# Nanobody side chains at the surface of an MqsR family toxin

The target, a type II toxin-antitoxin system MqsR family toxin from Clostridium, poses a problem of mixed chemistry. At this site, helices rich in lysine and acidic residues lie beside nonpolar side chains and a loop with exposed backbone. Covering such a surface removes water from polar groups, a cost that a binder must repay.

The effect of each mutation is inferred from a prediction, so structures and outcomes alike are computed rather than measured.

Target sequence: MIDEILKTLLKKVKELTLKKGVILANRDKNVEFLREYGLTDECVKEAILQLTPRNYRKGPEEDRDGYPGYVYVFKSNYLTEDVIYIKIRYNPPDELVFISFHKDNK

Starting nanobody: EVQLVESGGGVVQPGGSLRLSCAASGFTVSKYFMQWYRQAAGIERELIAAILPLGITYYVDSVKGRFTISRDNSENTMYLQMNSLRAEDTGLYYCAREVSLYRRLIFLVDFIWGQGTLVTVSS

Modelled complex:
């Protein structure tokens, strides 16, 4: 049920990443994480391309700030020993923003 | 000067195979995100496969299991092996190199394109 929705979402996320690139929200946590671990846009794209439904944690949810589309949360340890918190907003057909891409703080 | 030259297209029967080549000059293929696109008549170019510097590959569902993207670093060439070809695979096939356009946290891409090689699958 949710797995089919996630497969479709992740196919589109990966296609947009390859075709158009990555829009990462300008938030201190995102900037600091990339700089702290020396991560390039290539590293970010690799992590996105490795996402599967197993990385899913939460969503769809409406955006708290009223932007169109739905928000999804994933967690990954592909790039670092630390878990990476990944939050996206996707508005079909082609609007995708990575709201969060930073170290998961538990 | 950066250039991409596709070859290996042709006419093939359904179920047949073709191997496309993308010879690169002016850069090292293994250091860039490289992609194959195809364009059927009257349709926009569609992404079909990609290969990343570390060798991670991506395929769209319509070609997964039938097409294989690869590269040979000694020849600085990317390949697309196409098996079990179907009529809907007919089109002009382009290789592409990613060009990164940096703008703070906006990692937009553009592409350097080859001229294309025609694949016709007809029964």
């Amino acid at each position: 049920m949710i797995d089919e929705i996630l497969k479709t979402l992740l196919k589109k996320v990966k296609e947009l990443t390859l075709k158009k690139g990555v829009i990462l929200a300008n938030r201190d946590k995102n900037v600091e994480f990339l700089r702290e671990y020396g991560l390039t846009d290539e590293c970010v794209k690799e992590a996105i391309l490795q996402l599967t439904p197993r990385n899913y944690r939460k969503g769809p949810e409406e955006d708290r700030d009223g932007y169109p589309g739905y928000v999804y949360v994933f967690k990954s340890n592909y790039l670092t020993e630390d878990v990476i918190y990944i939050k996206i907003r996707y508005n079909p057909p082609d609007e995708l923003v990575f709201i969060s891409f930073h170290k998961d703080n538990k | 000067e950066v250039q991409l030259v596709e070859s290996g297209g042709g006419v093939v029967q359904p179920g047949g195979s073709l191997r496309l080549s993308c010879a690169a000059s002016g850069f090292t293929v293994s250091k860039y995100f490289m992609q194959w696109y195809r364009q059927a008549a009257g349709i926009e170019r569609e992404l079909i496969a990609a290969i990343l510097p570390l060798g991670i590959t991506y395929y769209v569902d319509s070609v997964k299991g039938r097409f294989t993207i690869s590269r040979d670093n000694s020849e600085n060439t990317m390949y697309l092996q196409m098996n079990s070809l179907r009529a809907e695979d007919t089109g002009l096939y382009y290789c592409a190199r990613e060009v990164s356009l940096y703008r703070r946290l906006i990692f937009l891409v553009d592409f350097i394109w080859g001229q294309g090689t025609l694949v016709t699958v007809s029964s």

Numbering is sequential along each chain and follows no antibody scheme. Each step mutates the running best, initially the starting nanobody.

Step 1. With V109A, the modelled complex seems more loosely bound. In the binder's CDR3, Val109 rests against target Lys20 and Gly21 and shares a backbone hydrogen bond with Lys20. Alanine could still make that bond, so lost side-chain packing is a plausible cause, but the variant has no reliable pose to inspect. Val109 stays.

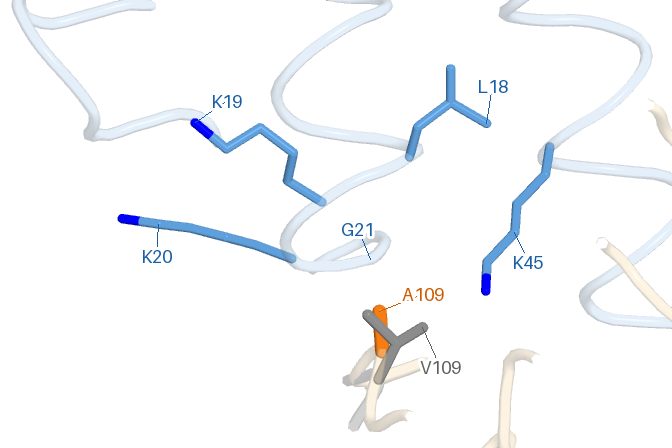
V109A is shown near target Lys19, Lys20 and Gly21, with the old side chain gray, the new one orange and target residues blue. Here and below, any dashes link polar atoms that lie close in one sampled model; the text follows the consensus of the predictions, so the two can differ.

Step 2. Predicted affinity for the L105G variant goes down. Leu105 in CDR3 pairs its backbone with target Leu24 and nestles among Leu24, Asn26 and Val31. Glycine removes the side chain and makes the backbone more flexible. Either could matter, since the variant's placement is too uncertain to tell them apart. Leu105 is retained.

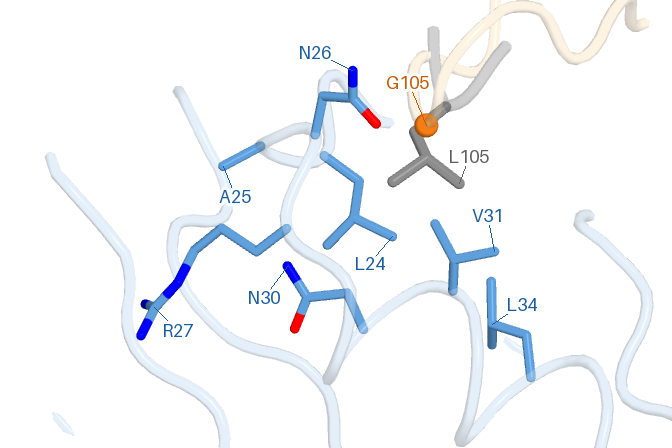
L105G is shown with target Leu24, Asn26 and Val31.

Step 3. Looking at F33Y/Q35Y, the computed binding verdict is unfavorable. In CDR1, Phe33 lies against target Glu42 and Lys45, while Gln35 touches target Leu18 and hydrogen-bonds to its backbone. The tyrosines add bulk and alter the hydrogen-bonding options, but no dependable pose emerges, and neither can be blamed alone. Both are dropped.

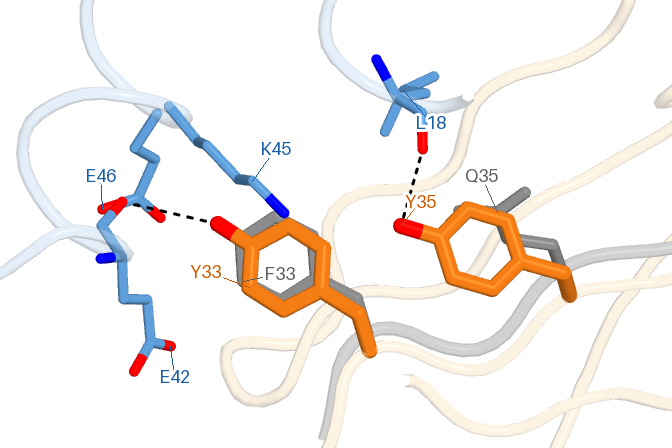
F33Y/Q35Y is shown with target Leu18, Glu42 and Lys45.

Step 4. Following F33Y/I56W, this binder is expected to hold the target less tightly. Ile56 in CDR2 contacts target Glu46 and Gln50, where tryptophan would need much more room. The new contacts cannot be assigned. F33Y is common to this step and the previous one, which makes it suspect without isolating it. The starting design remains the running best.

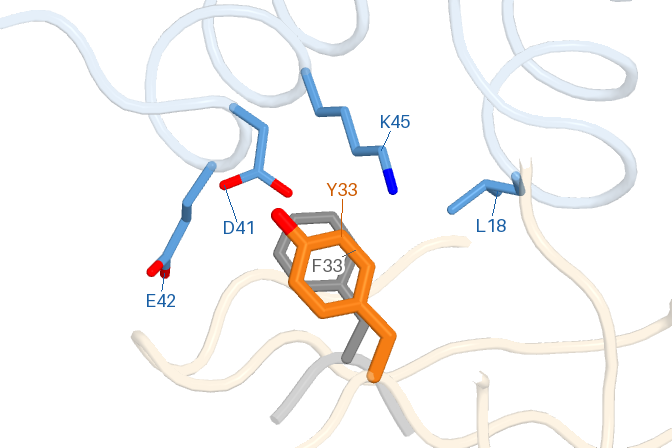
F33Y is shown with target Leu18, Glu42 and Lys45.

Step 5. The L54R mutation boosts predicted affinity for the target. Leu54 in CDR2 simply leans on target Glu46, whereas arginine forms a salt bridge with it. Binder Pro53 also comes against target Glu42, although binder Ile56 loses touch with target Gln50. A positive charge probably suits this acidic helix face, and L54R is carried forward.

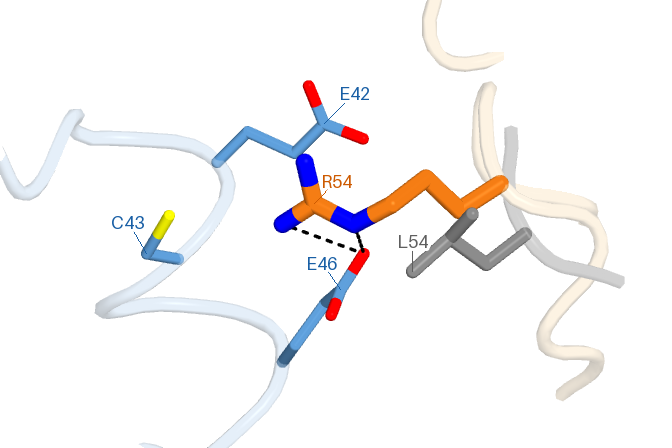
L54R is shown with target Glu42, Cys43 and Glu46.

Step 6. Versus the running best, the L52T variant is predicted to be the stronger binder. Leu52 in CDR2 touches target Glu46 and Leu49. Threonine gives up Leu49 but keeps the Glu46 contact and adds a hydrogen bond to it. Binder Arg54 also gains a backbone hydrogen bond to Glu46 and packing against target Glu46 and Leu79, suggesting that a small polar residue helps the loop settle. L52T joins L54R.

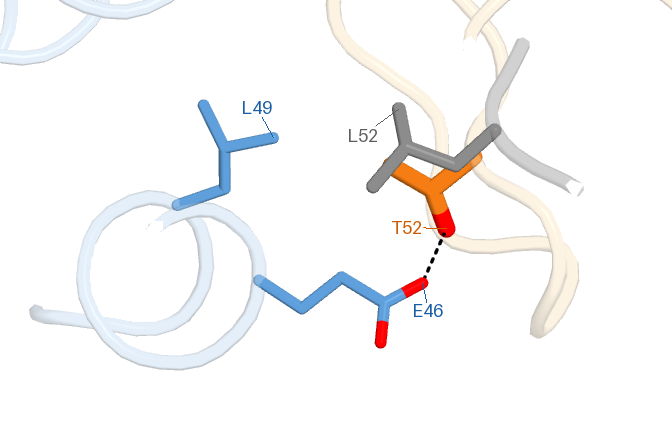
L52T is shown with target Glu46 and Leu49.

Step 7. With F107G, the modelled complex seems far more loosely bound. Phe107 in CDR3 pairs its backbone with target Val22 and presses against Val22 and Asp41. Glycine keeps none of this and only grazes target Lys20. Binder Ser100 also loses its hydrogen bond to Asp41, and binder Tyr58 leaves target Glu15. The ring probably anchors this stretch of CDR3, and it stays.

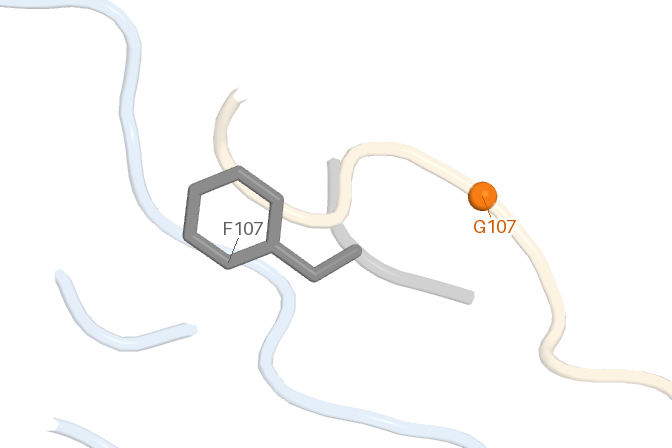
F107G is shown with the old binder laid onto the new pose and no target residue near enough to draw.

Step 8. Predicted affinity for the I56Q variant falls. In the running best, Ile56 contacts target Glu46, Gln50 and Tyr78. Glutamine keeps only Gln50, and binder Tyr58 again parts from target Glu15. A compact, branched nonpolar group seems to fill this spot better than a flexible amide. Ile56 is kept.

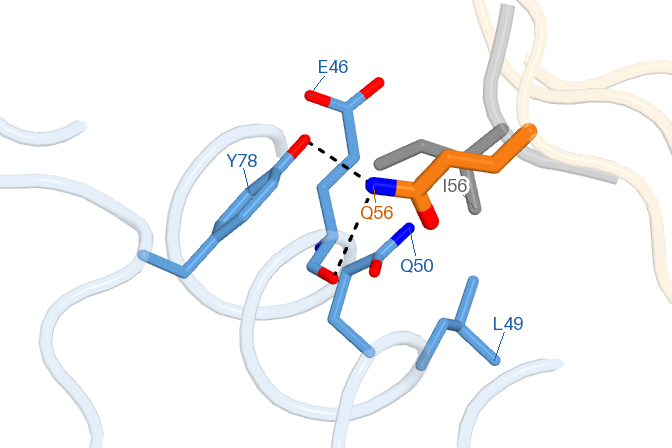
I56Q is shown with target Glu46, Gln50 and Tyr78.

Step 9. For P53W/L105Y, the computed binding verdict is strongly unfavorable. Trp53 in CDR2 touches target Glu42, as proline does. Tyr105 preserves the backbone bond to target Leu24 and the contacts with Asn26 and Val31, but no longer packs against Leu24. Binder Arg54 loses its backbone bond to target Glu46 and its contact with Leu79, and binder Ile56 leaves target Tyr78. The larger rings may unseat both loops, though their shares cannot be separated. Neither is kept.

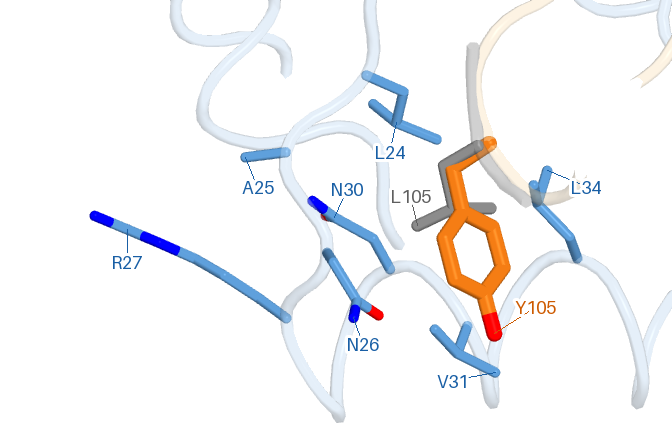
L105Y is shown with target Leu24, Asn26 and Val31.

Step 10. Following P53H/F107R, this binder is expected to bind much less tightly. His53 still meets target Glu42. Arg107 retains the backbone bond to target Val22 and gains a salt bridge with Asp41, but loses the packing against Val22. CDR2 also sheds contacts with target Gln50, Tyr78 and Leu79. Either mutation could be responsible, and the new charge pair evidently does not offset the losses. The running best is unchanged.

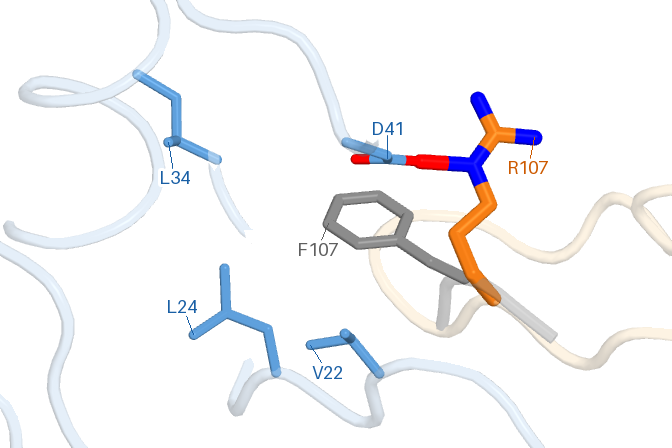
F107R is shown with target Val22, Leu34 and Asp41.

Step 11. The L108Y mutation leaves predicted affinity about the same. Leu108 in CDR3 only skims target Lys20, Gly21 and Val22, and tyrosine just brushes Lys20, while binder Val109 picks up a contact with target Lys19. Neither side chain at 108 engages much of the target, which may explain the tolerance. Leu108 remains.

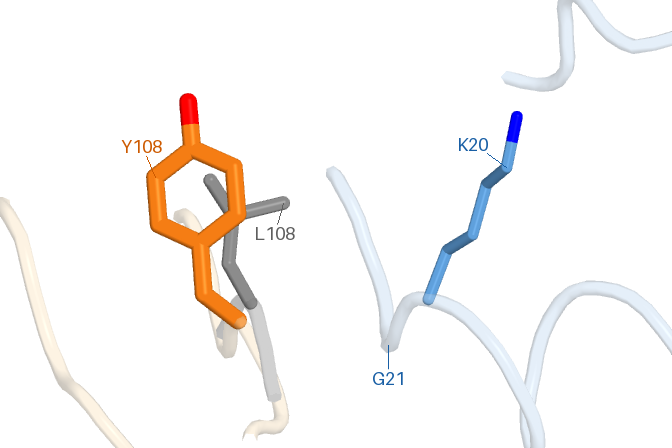
L108Y is shown with target Lys20 and Gly21.

Step 12. Versus the running best, the F33R variant is predicted to be a far weaker binder. Phe33 now lies across target Leu18, Glu42 and Lys45. Arginine might pair with the glutamate, but it would also bring positive charge beside a lysine and a leucine. That reading is tentative because the variant has no trustworthy pose. Phe33 stays.

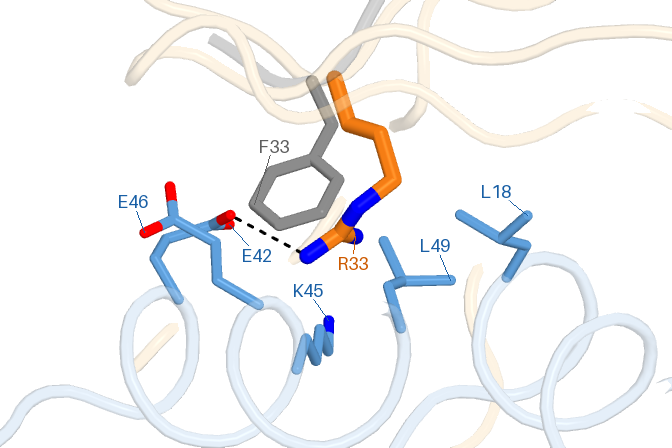
F33R is shown with target Leu18, Glu42 and Lys45.

Step 13. With R54V/I56Q, the modelled complex seems less tightly bound. Val54 keeps the backbone bond and packing with target Glu46 but loses arginine's salt bridges to Glu42 and Glu46 and its contact with Leu79. Gln56 hydrogen-bonds to target Glu46 and Gln50 and reaches Leu49, while giving up Tyr78. The new hydrogen bonds may do little more than replace bonds to water. Both mutations are discarded.

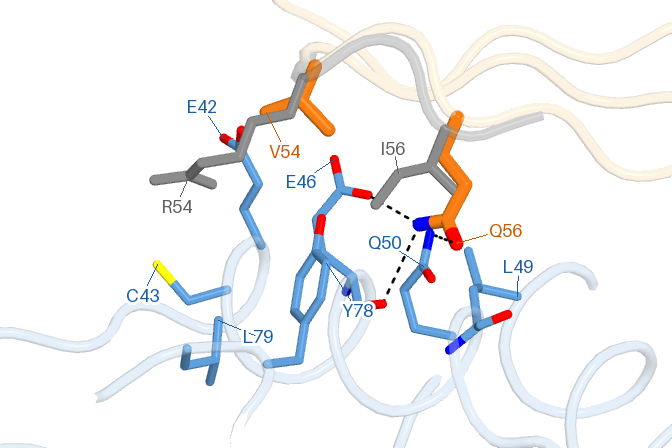
R54V/I56Q is shown with target Glu42, Glu46, Gln50, Tyr78 and Leu79.

Step 14. Predicted affinity for the Y102S/I106L variant goes up. In CDR3, Tyr102 has no consistent contact with the target, whereas serine hydrogen-bonds to target Asp41. Leu106 rests on target Ile23, as isoleucine does. Binder Glu98 also no longer sits close to the like-charged Asp41. Better polar pairing there is a plausible explanation, but neither mutation is tested alone. Both are carried forward.

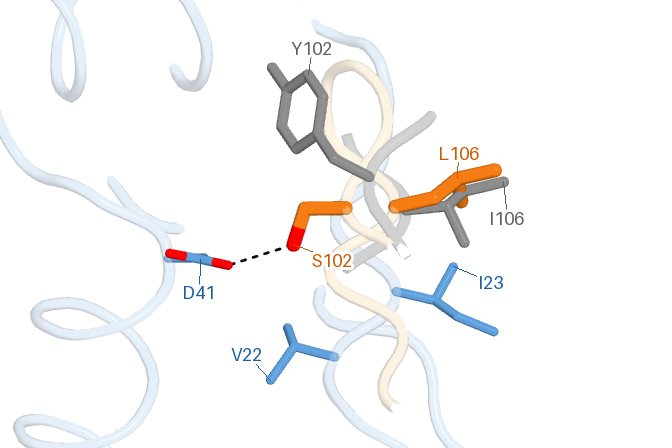
Y102S/I106L is shown with target Val22, Ile23 and Asp41.

Step 15. Looking at V109Y, the computed binding verdict is strongly unfavorable. Val109 contacts target Lys20 and Gly21. Tyrosine trades Lys20 for Lys45 and hydrogen-bonds to target Asp41, while binder Ser100 loses its own bond to that residue. Binder Phe33 shifts from target Leu18 toward Glu46, and binder Pro53 leaves target Glu42. The ring seems to make its contacts at its neighbors' expense. Val109 stays.

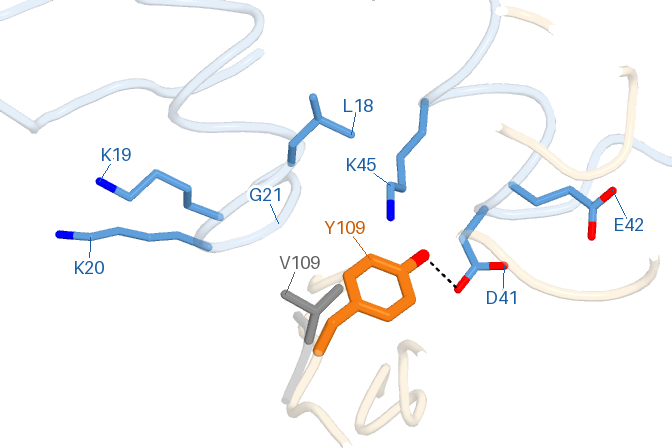
V109Y is shown with target Lys20, Gly21, Asp41 and Lys45.

Step 16. Following R54L, this binder is expected to bind less tightly. Leucine retains the backbone bond and packing with target Glu46, but the salt bridges to Glu42 and Glu46 and the Leu79 contact disappear. Binder Phe33, Pro53 and Ile56 also lose contacts with target Leu18, Glu42 and Tyr78, respectively. This reversal supports the charge argument from step 5, and Arg54 is retained.

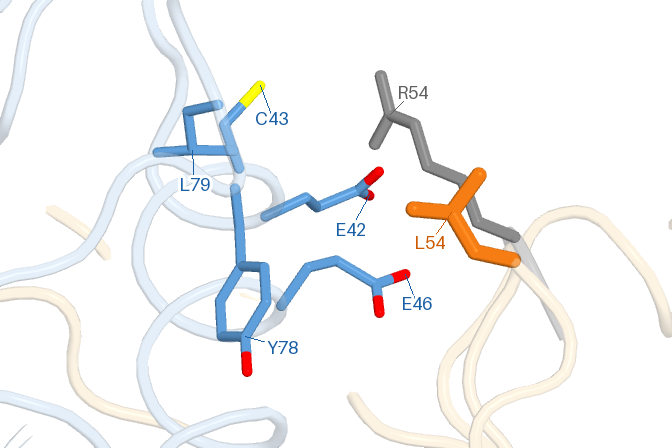
R54L is shown with target Glu42, Glu46 and Leu79.

Step 17. The T52V mutation compromises predicted affinity. Valine has nearly the shape of threonine, with a methyl in place of the hydroxyl. It still touches target Glu46 but loses the hydrogen bond, and binder Arg54 loses its salt bridge to target Glu42. This suggests that the hydroxyl matters beyond threonine's small size. Thr52 is kept.

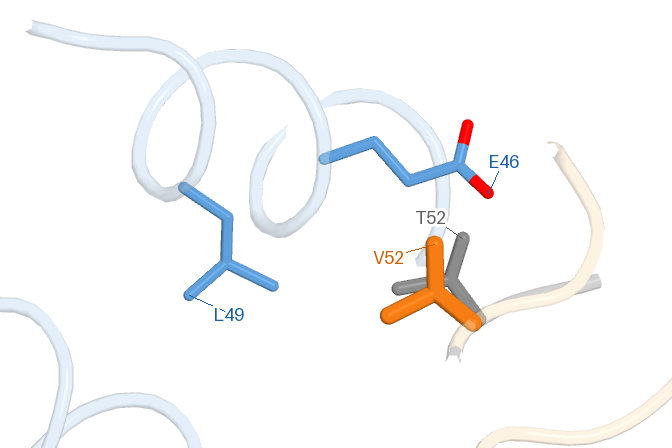
T52V is shown with target Glu46 and Leu49.

The best design overall carries L52T/L54R/Y102S/I106L. It is predicted to bind far better than the start, with a confidently modelled interface.

Final nanobody: EVQLVESGGGVVQPGGSLRLSCAASGFTVSKYFMQWYRQAAGIERELIAAITPRGITYYVDSVKGRFTISRDNSENTMYLQMNSLRAEDTGLYYCAREVSLSRRLLFLVDFIWGQGTLVTVSS

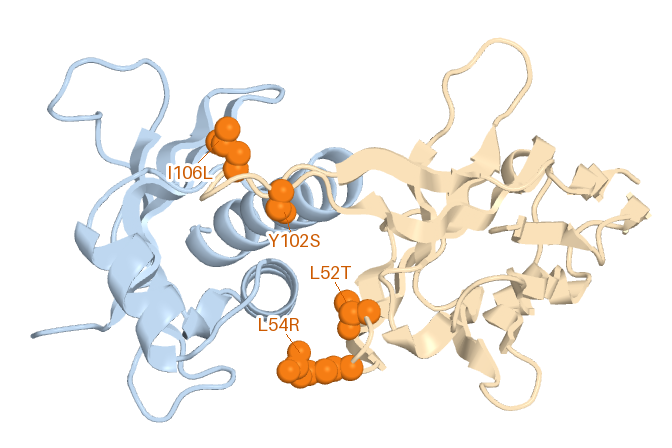
The whole final complex shows the target in pale blue and the binder in pale orange, with the side chains of L52T/L54R/Y102S/I106L as orange spheres.

Against the target's acidic helix, the predictions favor polar partners: a small hydroxyl side chain at binder position 52 for Glu46, and a long positive one at 54 for Glu42 and Glu46. The favored design also offers Ser100 and Ser102 to target Asp41, although Ser102 is assessed only together with Leu106. Salt bridges from binder Asp61 and Glu98 to target Lys11 and Lys45 persist but are untested.

Elsewhere, the predictions favor well-fitted nonpolar side chains on the binder: aromatic Phe33 and Phe107, aliphatic Ile56 and Leu105, and Val109, which outranks both a smaller and a larger replacement. Leu105 and Phe107 also pair their backbones with the target loop, while position 108 tolerates tyrosine. The changes to avoid are glycine at 105 or 107, arginine at 33, glutamine at 56, a bulky ring at 109, and nonpolar residues at 52 or 54. In these models, a new hydrogen bond or salt bridge tends to pay off only when the surrounding interface largely survives.